Nanobody mutations against a YciI family protein

The target was a YciI family protein from Frateuria.

Target sequence: MSDPGLPHVLVVYEPAEGYPRGTPAQVAEALAAMPAMALHMARLGEAAARGDVLLGGPVSAIGDGLPRGGMVVFRGREAADVVAFVEDDPVVREGIERARVYRFAPAPGMHGSVDAS

Starting nanobody, numbered sequentially along the chain: DVQLVESGGGLVQAGGSLRVSCAASGRTSGLKIMGWFRQAPGKEREFVAAIGLRVIITYYADSVKGRFTISRDSAKNTVYLQMNSLKPEDTAVYYCAAGIRVDETEDGLEVTAKYWGQGTQVTVSS

Co-folded model of the target and the binder:
């Protein structure tokens, strides 16, 4: 299943038609209350626990902090498996977020450590 | 328990354009990737194009890149294939397919599908 030698796959989630609107605080509160967002986070957490995730997290606008979706880099998975996984994501199925999928190859020497504490 | 219905085929002169569409109905909630194959008389069926129903991703056979564009209307479980700069070699029955998986290999795309439509004829005259 996972193969450390396979190329990575980047998924970028961005707001879609069903994304909440309002001030940053209102949007964050609405997202926190959505069952689809909770399931989305749980699915990604399970993938991370299996070792399928290299890096990921939510993104927000610089300035006012408006939530704008997120990104995940998968490792050791075939691109077709990641596409299938994202197609089943509740936030994608419900039109809350849309997702773009790319092959990702880290450049030599362009990697650092990430402190997720 | 998925039904696929193609429409929009026909006769067109070389260099012309045609759009075919496919609507999925039935138990569609599990569908992820839909697309098109084609089969000319006496030849094996070949992959043409595929698209994610919700994920923003498309795949094309080399023979159609730059000429064909696949698109979708997710609200209607419908995919479209816009075929421009048509050549007589594009003459075929075009089949909608669903339950598609596309694997990239050293030799190109390996494409499988679970569900098939009845097909729509596209004829390109010289």
């Amino acid at each position: 299943m996972s193969d450390p030698g396979l190329p990575h796959v980047l998924v970028v989630y961005e707001p879609a038609e069903g994304y909440p609107r309002g001030t940053p605080a209102q949007v964050a509160e609405a997202l926190a209350a959505m069952p689809a967002m909770a399931l989305h986070m749980a699915r990604l957490g399970e993938a991370a626990a299996r070792g399928d995730v290299l890096l990921g997290g939510p993104v927000s606008a610089i300035g006012d902090g408006l939530p704008r979706g997120g990104m995940v880099v998968f490792r050791g998975r075939e691109a077709a498996d990641v596409v299938a996984f994202v197609e089943d994501d509740p936030v994608v199925r419900e039109g809350i977020e849309r997702a773009r999928v790319y092959r990702f190859a880290p450049a030599p020497g362009m990697h650092g450590s990430v402190d997720a504490s | 328990d998925v039904q696929l219905v193609e429409s929009g085929g026909g006769l067109v002169q070389a260099g012309g354009s045609l759009r075919v569409s496919c609507a999925a109905s039935g138990r569609t909630s599990g569908l992820k990737i839909m697309g098109w194959f084609r089969q000319a008389p006496g030849k094996e069926r070949e992959f043409v194009a595929a698209i994610g129903l919700r994920v923003i991703i498309t795949y094309y056979a080399d023979s159609v890149k730059g000429r064909f564009t696949i698109s979708r209307d997710s609200a209607k479980n419908t995919v479209y294939l816009q075929m421009n700069s048509l050549k007589p070699e594009d003459t075929a029955v075009y089949y909608c397919a669903a339950g598609i998986r596309v694997d990239e290999t050293e030799d190109g795309l390996e494409v499988t599908a679970k569900y098939w439509g009845q097909g729509t004829q596209v004829t390109v005259s010289s």

All structures and binding outcomes described here were computed, and none was measured.

Introduced into the binder's CDR2, p.Val55Leu was a large setback for predicted binding. The valine had rested against target Val86, Glu87 and Val101, with its backbone hydrogen-bonded to Glu87. The leucine mutant could not be placed reliably on the target. Leucine is also hydrophobic but reaches farther, which suggested a site with little spare room. The starting design remained the current lead.

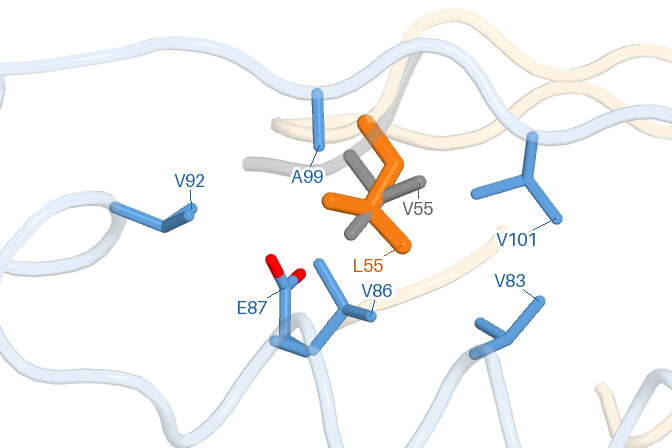
Binder p.Val55Leu is shown near target Val86, Glu87 and Val101, with the old side chain gray, the new one orange and target residues blue. Only one of the repeated predictions is pictured each time, with dashes for its possible hydrogen bonds; the discussion ignores those that don't recur across predictions.

Predicted affinity improved after p.Lys32His in CDR1. The lysine had touched Ala84 and Glu87 on a target helix and formed a salt bridge with Asp88. Histidine kept the first two contacts and replaced the salt bridge with a hydrogen bond and close packing against Asp88. A compact polar ring may have fitted this surface better than a flexible charged chain. This mutant became the current lead.

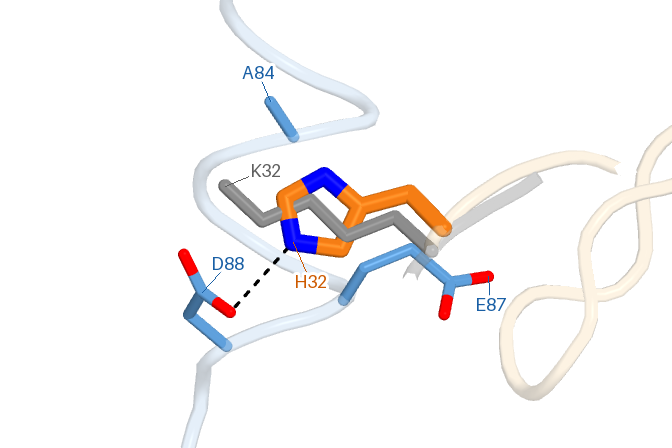
Binder p.Lys32His is shown beside target Ala84, Glu87 and Asp88.

With p.Leu53Trp and p.Ile56Val together in CDR2, modelled binding suffered. Val56 preserved the isoleucine's contacts with a target strand, lying against Arg98 and Arg100 and pairing backbones with Ala99. Trp53, however, lost the leucine's backbone hydrogen bond to target Glu87 and found no stable replacement. Binder Arg54 gave up its hydrogen bonds to Glu87 and instead reached target Gly95 and Ala99, while binder His32 lost touch with Ala84. The bulky tryptophan may have distorted the loop, although neither mutation was tested alone. Both were dropped.

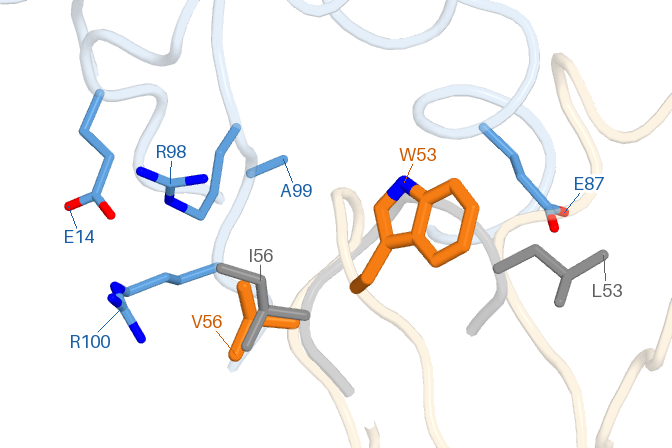
Binder p.Leu53Trp and p.Ile56Val are shown with target Glu87, Arg98, Ala99 and Arg100.

Combining p.Ser29Phe in CDR1 with p.Ile56Glu in CDR2 pushed predicted binding sharply downward. Phe29 leaned on target Arg93 but lacked the serine's backbone hydrogen bond to it. Glu56 still paired backbones with target Ala99 and touched Arg100, but left Arg98 and formed no salt bridge with either arginine. Binder Arg54 also lost its salt bridge and one hydrogen bond to target Glu87. Placing an acid near basic residues had not guaranteed an ion pair, and the current lead was retained.

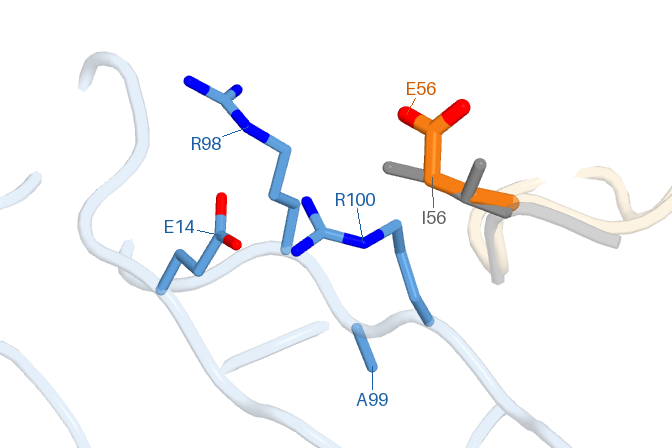
Binder p.Ile56Glu is shown beside target Arg98, Ala99 and Arg100.

The calculations indicated that p.Arg54Gln in CDR2 strongly disfavored complex formation. The arginine had held target Glu87 through a salt bridge and hydrogen bonds, despite lying near the like charge of target Arg93. Glutamine touched both residues and kept the bond from its own backbone, but lost the salt bridge and the bond to the backbone of Glu87. Binder Ser29 and His32 also let go of target Arg93 and Ala84, respectively. The grip on Glu87 was apparently worth more than relief from repulsion, and arginine stayed.

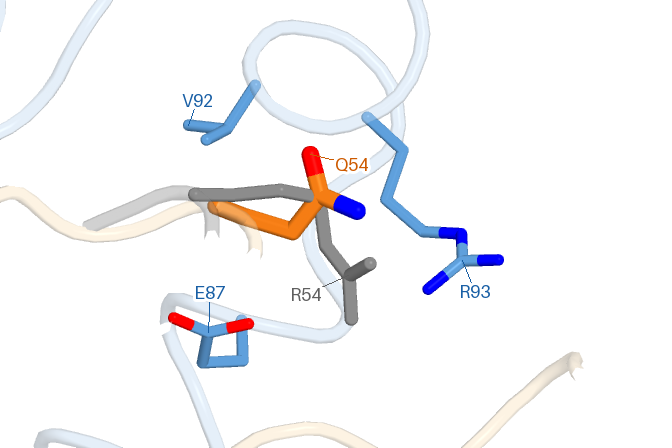
Binder p.Arg54Gln is shown with target Glu87, Val92 and Arg93.

Introduced together, p.Ser29Leu in CDR1 and p.Ile57Val in CDR2 gave a severely compromised predicted affinity. In the current lead, the backbone of Ser29 bonded to target Arg93, and Ile57 lay against target Val83. The mutant had no dependable binding arrangement, so the loss could not be traced to either position. It was set aside.

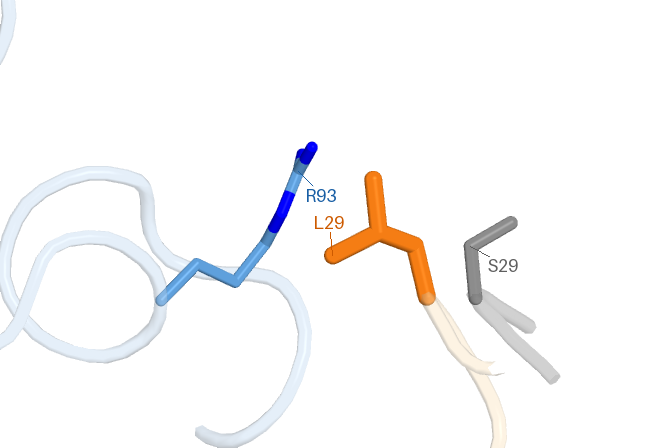
Binder p.Ser29Leu is shown near target Arg93.

The CDR2 pair p.Gly52His and p.Val55Lys was a major setback for computed binding. Gly52 had only grazed target Glu87, while Val55 had occupied the largely hydrophobic site by target Val86 and Val101. No trustworthy complex emerged. A ring in place of glycine could have crowded the helix, and lysine could have forced a charge among nonpolar groups. Neither mutation was kept.

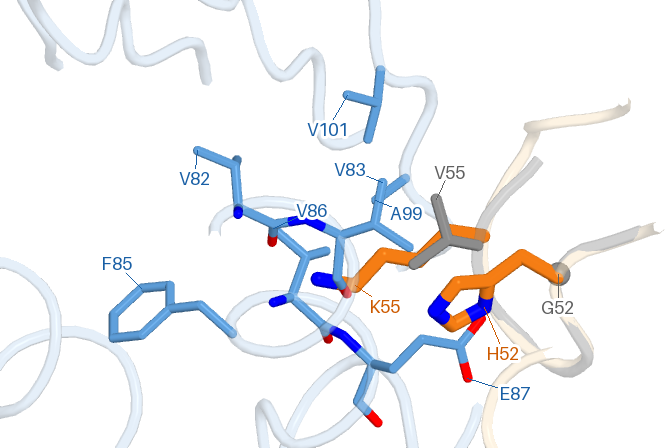
Binder p.Gly52His and p.Val55Lys are laid onto the earlier design's pose near target Val83, Val86, Glu87 and Val101.

Predicted affinity rose after p.Ile33Val in CDR1 and p.Asp103Asn in CDR3. The shorter Val33 retained only faint contact with target Val83. Binder Asp103 had sat near the like charge of target Glu78, whereas the neutral asparagine settled against that loop residue and hydrogen-bonded to the backbone of target Ala79 and Ala80. Binder Ile57 also gained contact with target Val101. Trading repulsion for hydrogen bonds was a plausible explanation, although the two mutations were not separated. Both entered the current lead.

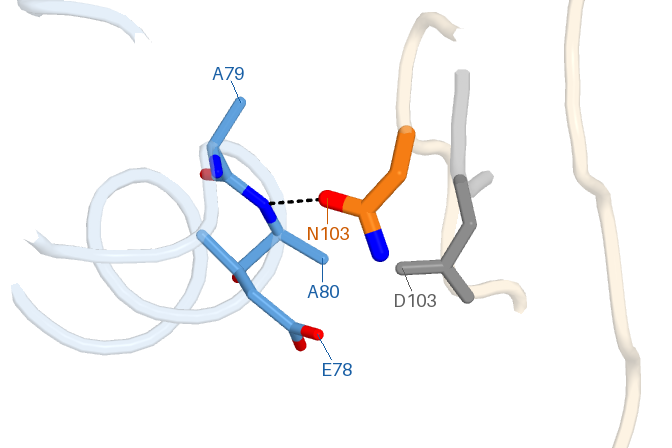
Binder p.Asp103Asn is shown beside target Glu78, Ala79 and Ala80.

With p.Leu31Gly and p.Val33Ser in CDR1, modelled binding suffered badly. Leu31 and Val33 had merely brushed target Glu87 and Val83, respectively, yet the mutant could not be positioned with confidence. Such light contacts did not explain the loss, so these hydrophobic side chains may have supported the binder's own loop structure. The current lead kept both residues.

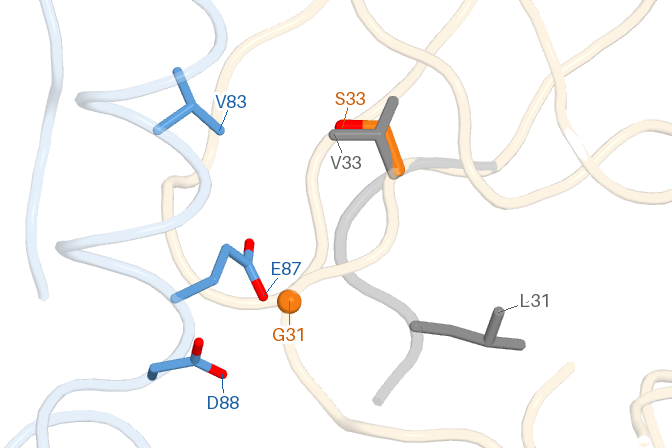
Binder p.Leu31Gly and p.Val33Ser are laid onto the earlier design's pose near target Val83, Glu87 and Asp88.

Together, p.Arg54Val in CDR2 and p.Arg101Tyr in CDR3 drove predicted binding far downward. Binder Arg54 had formed a salt bridge with target Glu87, and binder Arg101 had bridged to target Glu78 and Asp81 while touching Ala80. The mutant had no credible placement on the target. It probably suffered from losing two positive charges that faced acidic residues, and it was discarded.

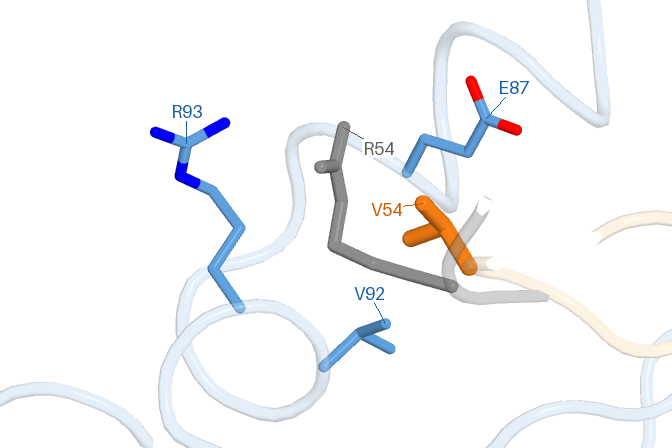
Binder p.Arg54Val is shown with target Glu87, Val92 and Arg93.

The calculations indicated that p.Val102Met in CDR3 heavily disfavored complex formation. Both valine and methionine made only glancing contact with target Ala79 and Ala80, and binder Ile56 even gained a contact with target Ala99. The contacts did not account for this result. Valine was retained.

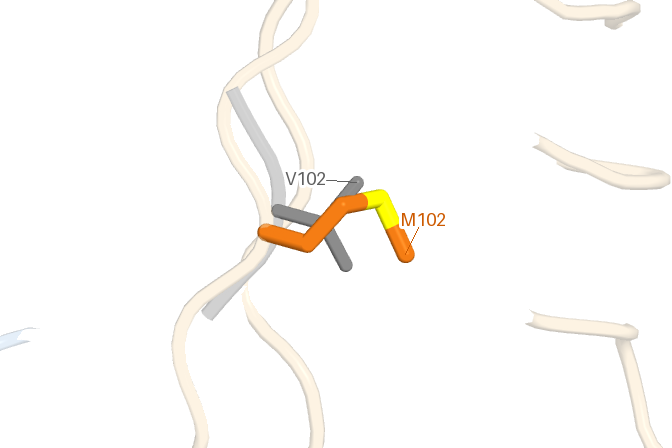
Binder p.Val102Met is shown with no target residue close enough to be drawn.

Introduced into CDR2, p.Arg54Tyr and p.Val55Phe gave a greatly weakened predicted affinity. The original residues had both bonded to target Glu87, with Val55 also nestled against target Val86 and Val101. The doubly aromatic mutant yielded no reliable complex. This agreed with the earlier suggestions that position 54 needed its charge and position 55 had limited space. The current lead stood.

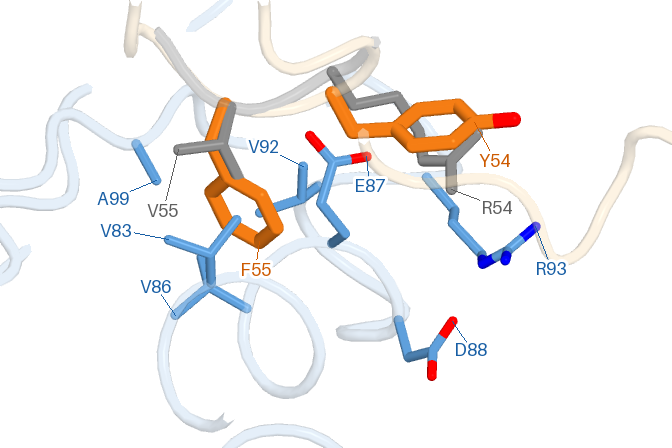
Binder p.Arg54Tyr and p.Val55Phe are laid onto the earlier design's pose near target Val86, Glu87, Val92 and Arg93.

On its own, p.Arg101Trp in CDR3 was a large setback for modelled binding. Tryptophan lay against target Ala80 and Asp81 but could not reproduce the arginine's salt bridges to Glu78 and Asp81. Nearby, binder Asn103 lost its contacts with target Glu78, Ala79 and Ala80, although binder Ile57 gained one with Val83. The arginine seemed both to complement the acidic patch and to help position CDR3, and it was kept.

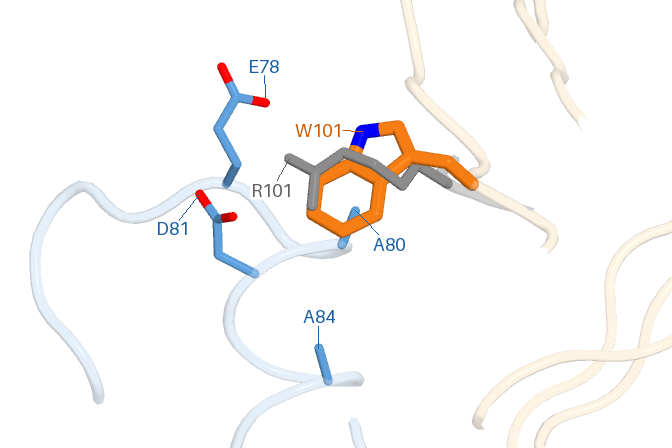
Binder p.Arg101Trp is shown with target Glu78, Ala80, Asp81 and Ala84.

Computed affinity was reduced after p.Asn103Tyr in CDR3. Tyrosine still touched target Glu78 but lacked the asparagine's hydrogen bonds to the backbone of Ala79 and Ala80. Binder Arg101 also lost its salt bridge to Glu78. A small amide was probably better shaped than an aromatic ring to meet backbone groups at the start of this helix. Asparagine remained.

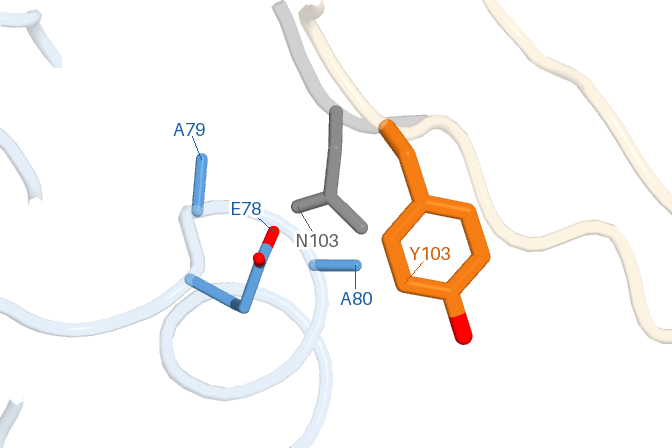
Binder p.Asn103Tyr is shown beside target Glu78, Ala79 and Ala80.

With p.Ser29Thr in CDR1 and p.Glu104Asp in CDR3, predicted binding improved. Threonine preserved the serine's backbone hydrogen bond to target Arg93. Aspartate preserved the glutamate's salt bridge to target Arg103 and added close contact with that residue. The shorter acid may have made a snugger pair, but threonine could also have contributed. This mutant became the current lead.

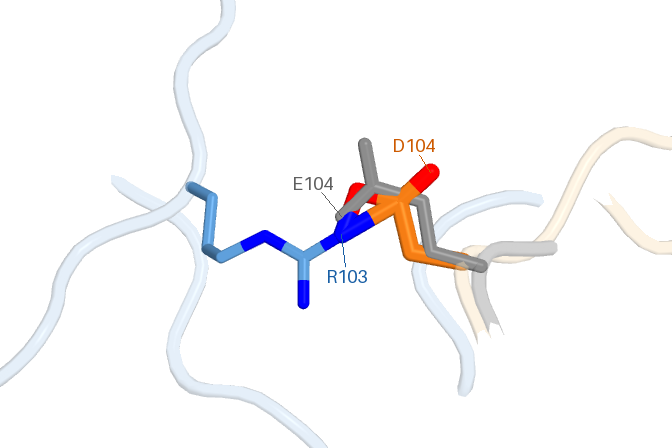
Binder p.Glu104Asp is shown beside target Arg103.

In CDR2, p.Gly52Ser pushed expected binding downward. Where glycine had hardly reached target Glu87, serine formed a hydrogen bond, and binder Arg54 gained contact with target Val92. However, binder Thr29 lost its bond to target Arg93, and binder His32 lost its packing against target Ala84 and Asp88. Even a small side chain here may have shifted the binder enough to loosen CDR1. Glycine stayed.

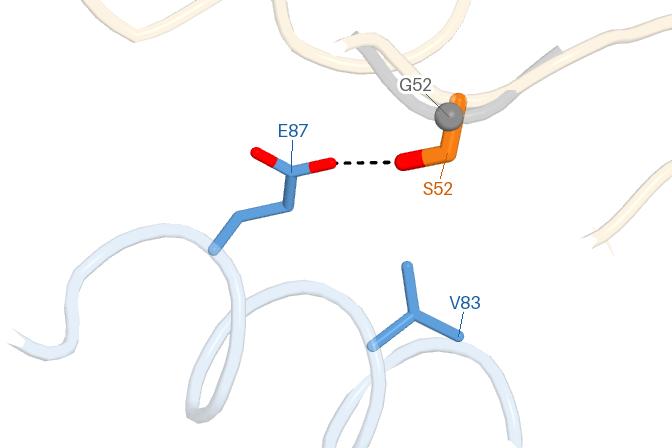
Binder p.Gly52Ser is shown near target Val83 and Glu87.

The calculations indicated that p.Asn103Tyr, now made in the lead carrying Thr29 and Asp104, strongly disfavored complex formation. In this background, the asparagine hydrogen-bonded to target Glu78 as well as to the backbone of Ala79 and Ala80. Tyrosine lost all these bonds and merely rested against Glu78, and binder Arg101 again lost its salt bridge to that residue. The extra bond at stake may explain the larger penalty. The mutation was not kept.

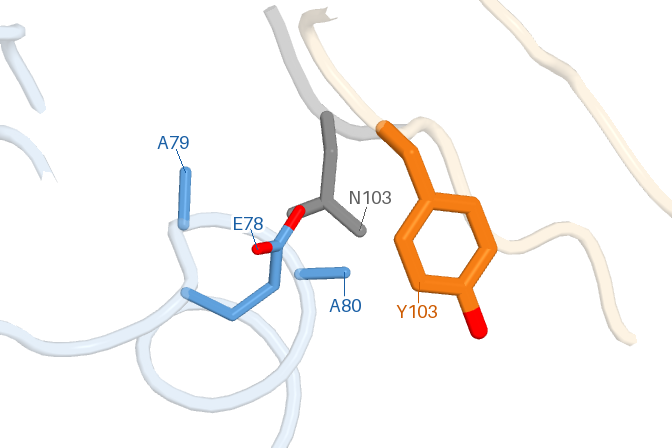
Binder p.Asn103Tyr is shown in the updated lead with target Glu78, Ala79 and Ala80.

The best design overall carried p.Ser29Thr, p.Lys32His, p.Ile33Val, p.Asp103Asn and p.Glu104Asp. Its predicted binding was far better than that of the starting nanobody, and its interface was modelled with confidence.

Final sequence: DVQLVESGGGLVQAGGSLRVSCAASGRTTGLHVMGWFRQAPGKEREFVAAIGLRVIITYYADSVKGRFTISRDSAKNTVYLQMNSLKPEDTAVYYCAAGIRVNDTEDGLEVTAKYWGQGTQVTVSS

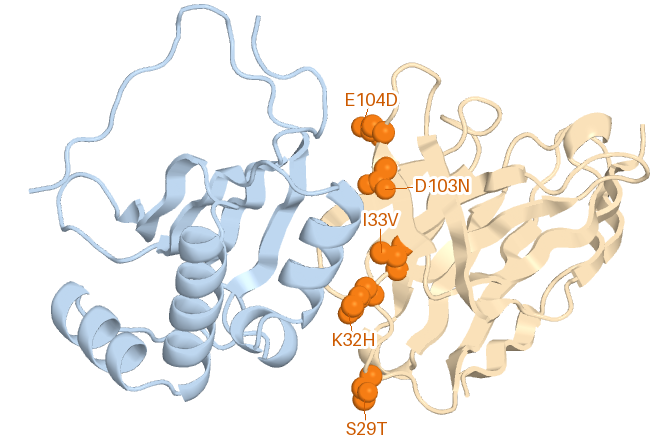
The whole final complex is shown with the target pale blue, the binder pale orange and the side chains that differ from the start as orange spheres.

For this target, the predictions favored a CDR2 anchored on Glu87 through the backbone of binder residues 53 to 55. They preferred glycine at binder position 52, arginine at 54 for the salt bridge, and a compact valine at 55 against target Val86 and Val101. The isoleucines at binder positions 56 and 57 lay along the target strand, with the former pairing backbones with Ala99. In CDR1, the favored design had histidine at 32 facing target Asp88 and a small residue at 29 whose backbone bonded to target Arg93.

In CDR3, the predictions favored arginine at binder position 101 for target Glu78 and Asp81, a neutral amide at 103 for the backbone of target Ala79 and Ala80, and a short acid at 104 for target Arg103. They argued against removing either of these binder arginines, enlarging binder residues 52, 55 or 102, putting an aromatic ring at 103, or stripping the hydrophobic side chains from 31 and 33 together.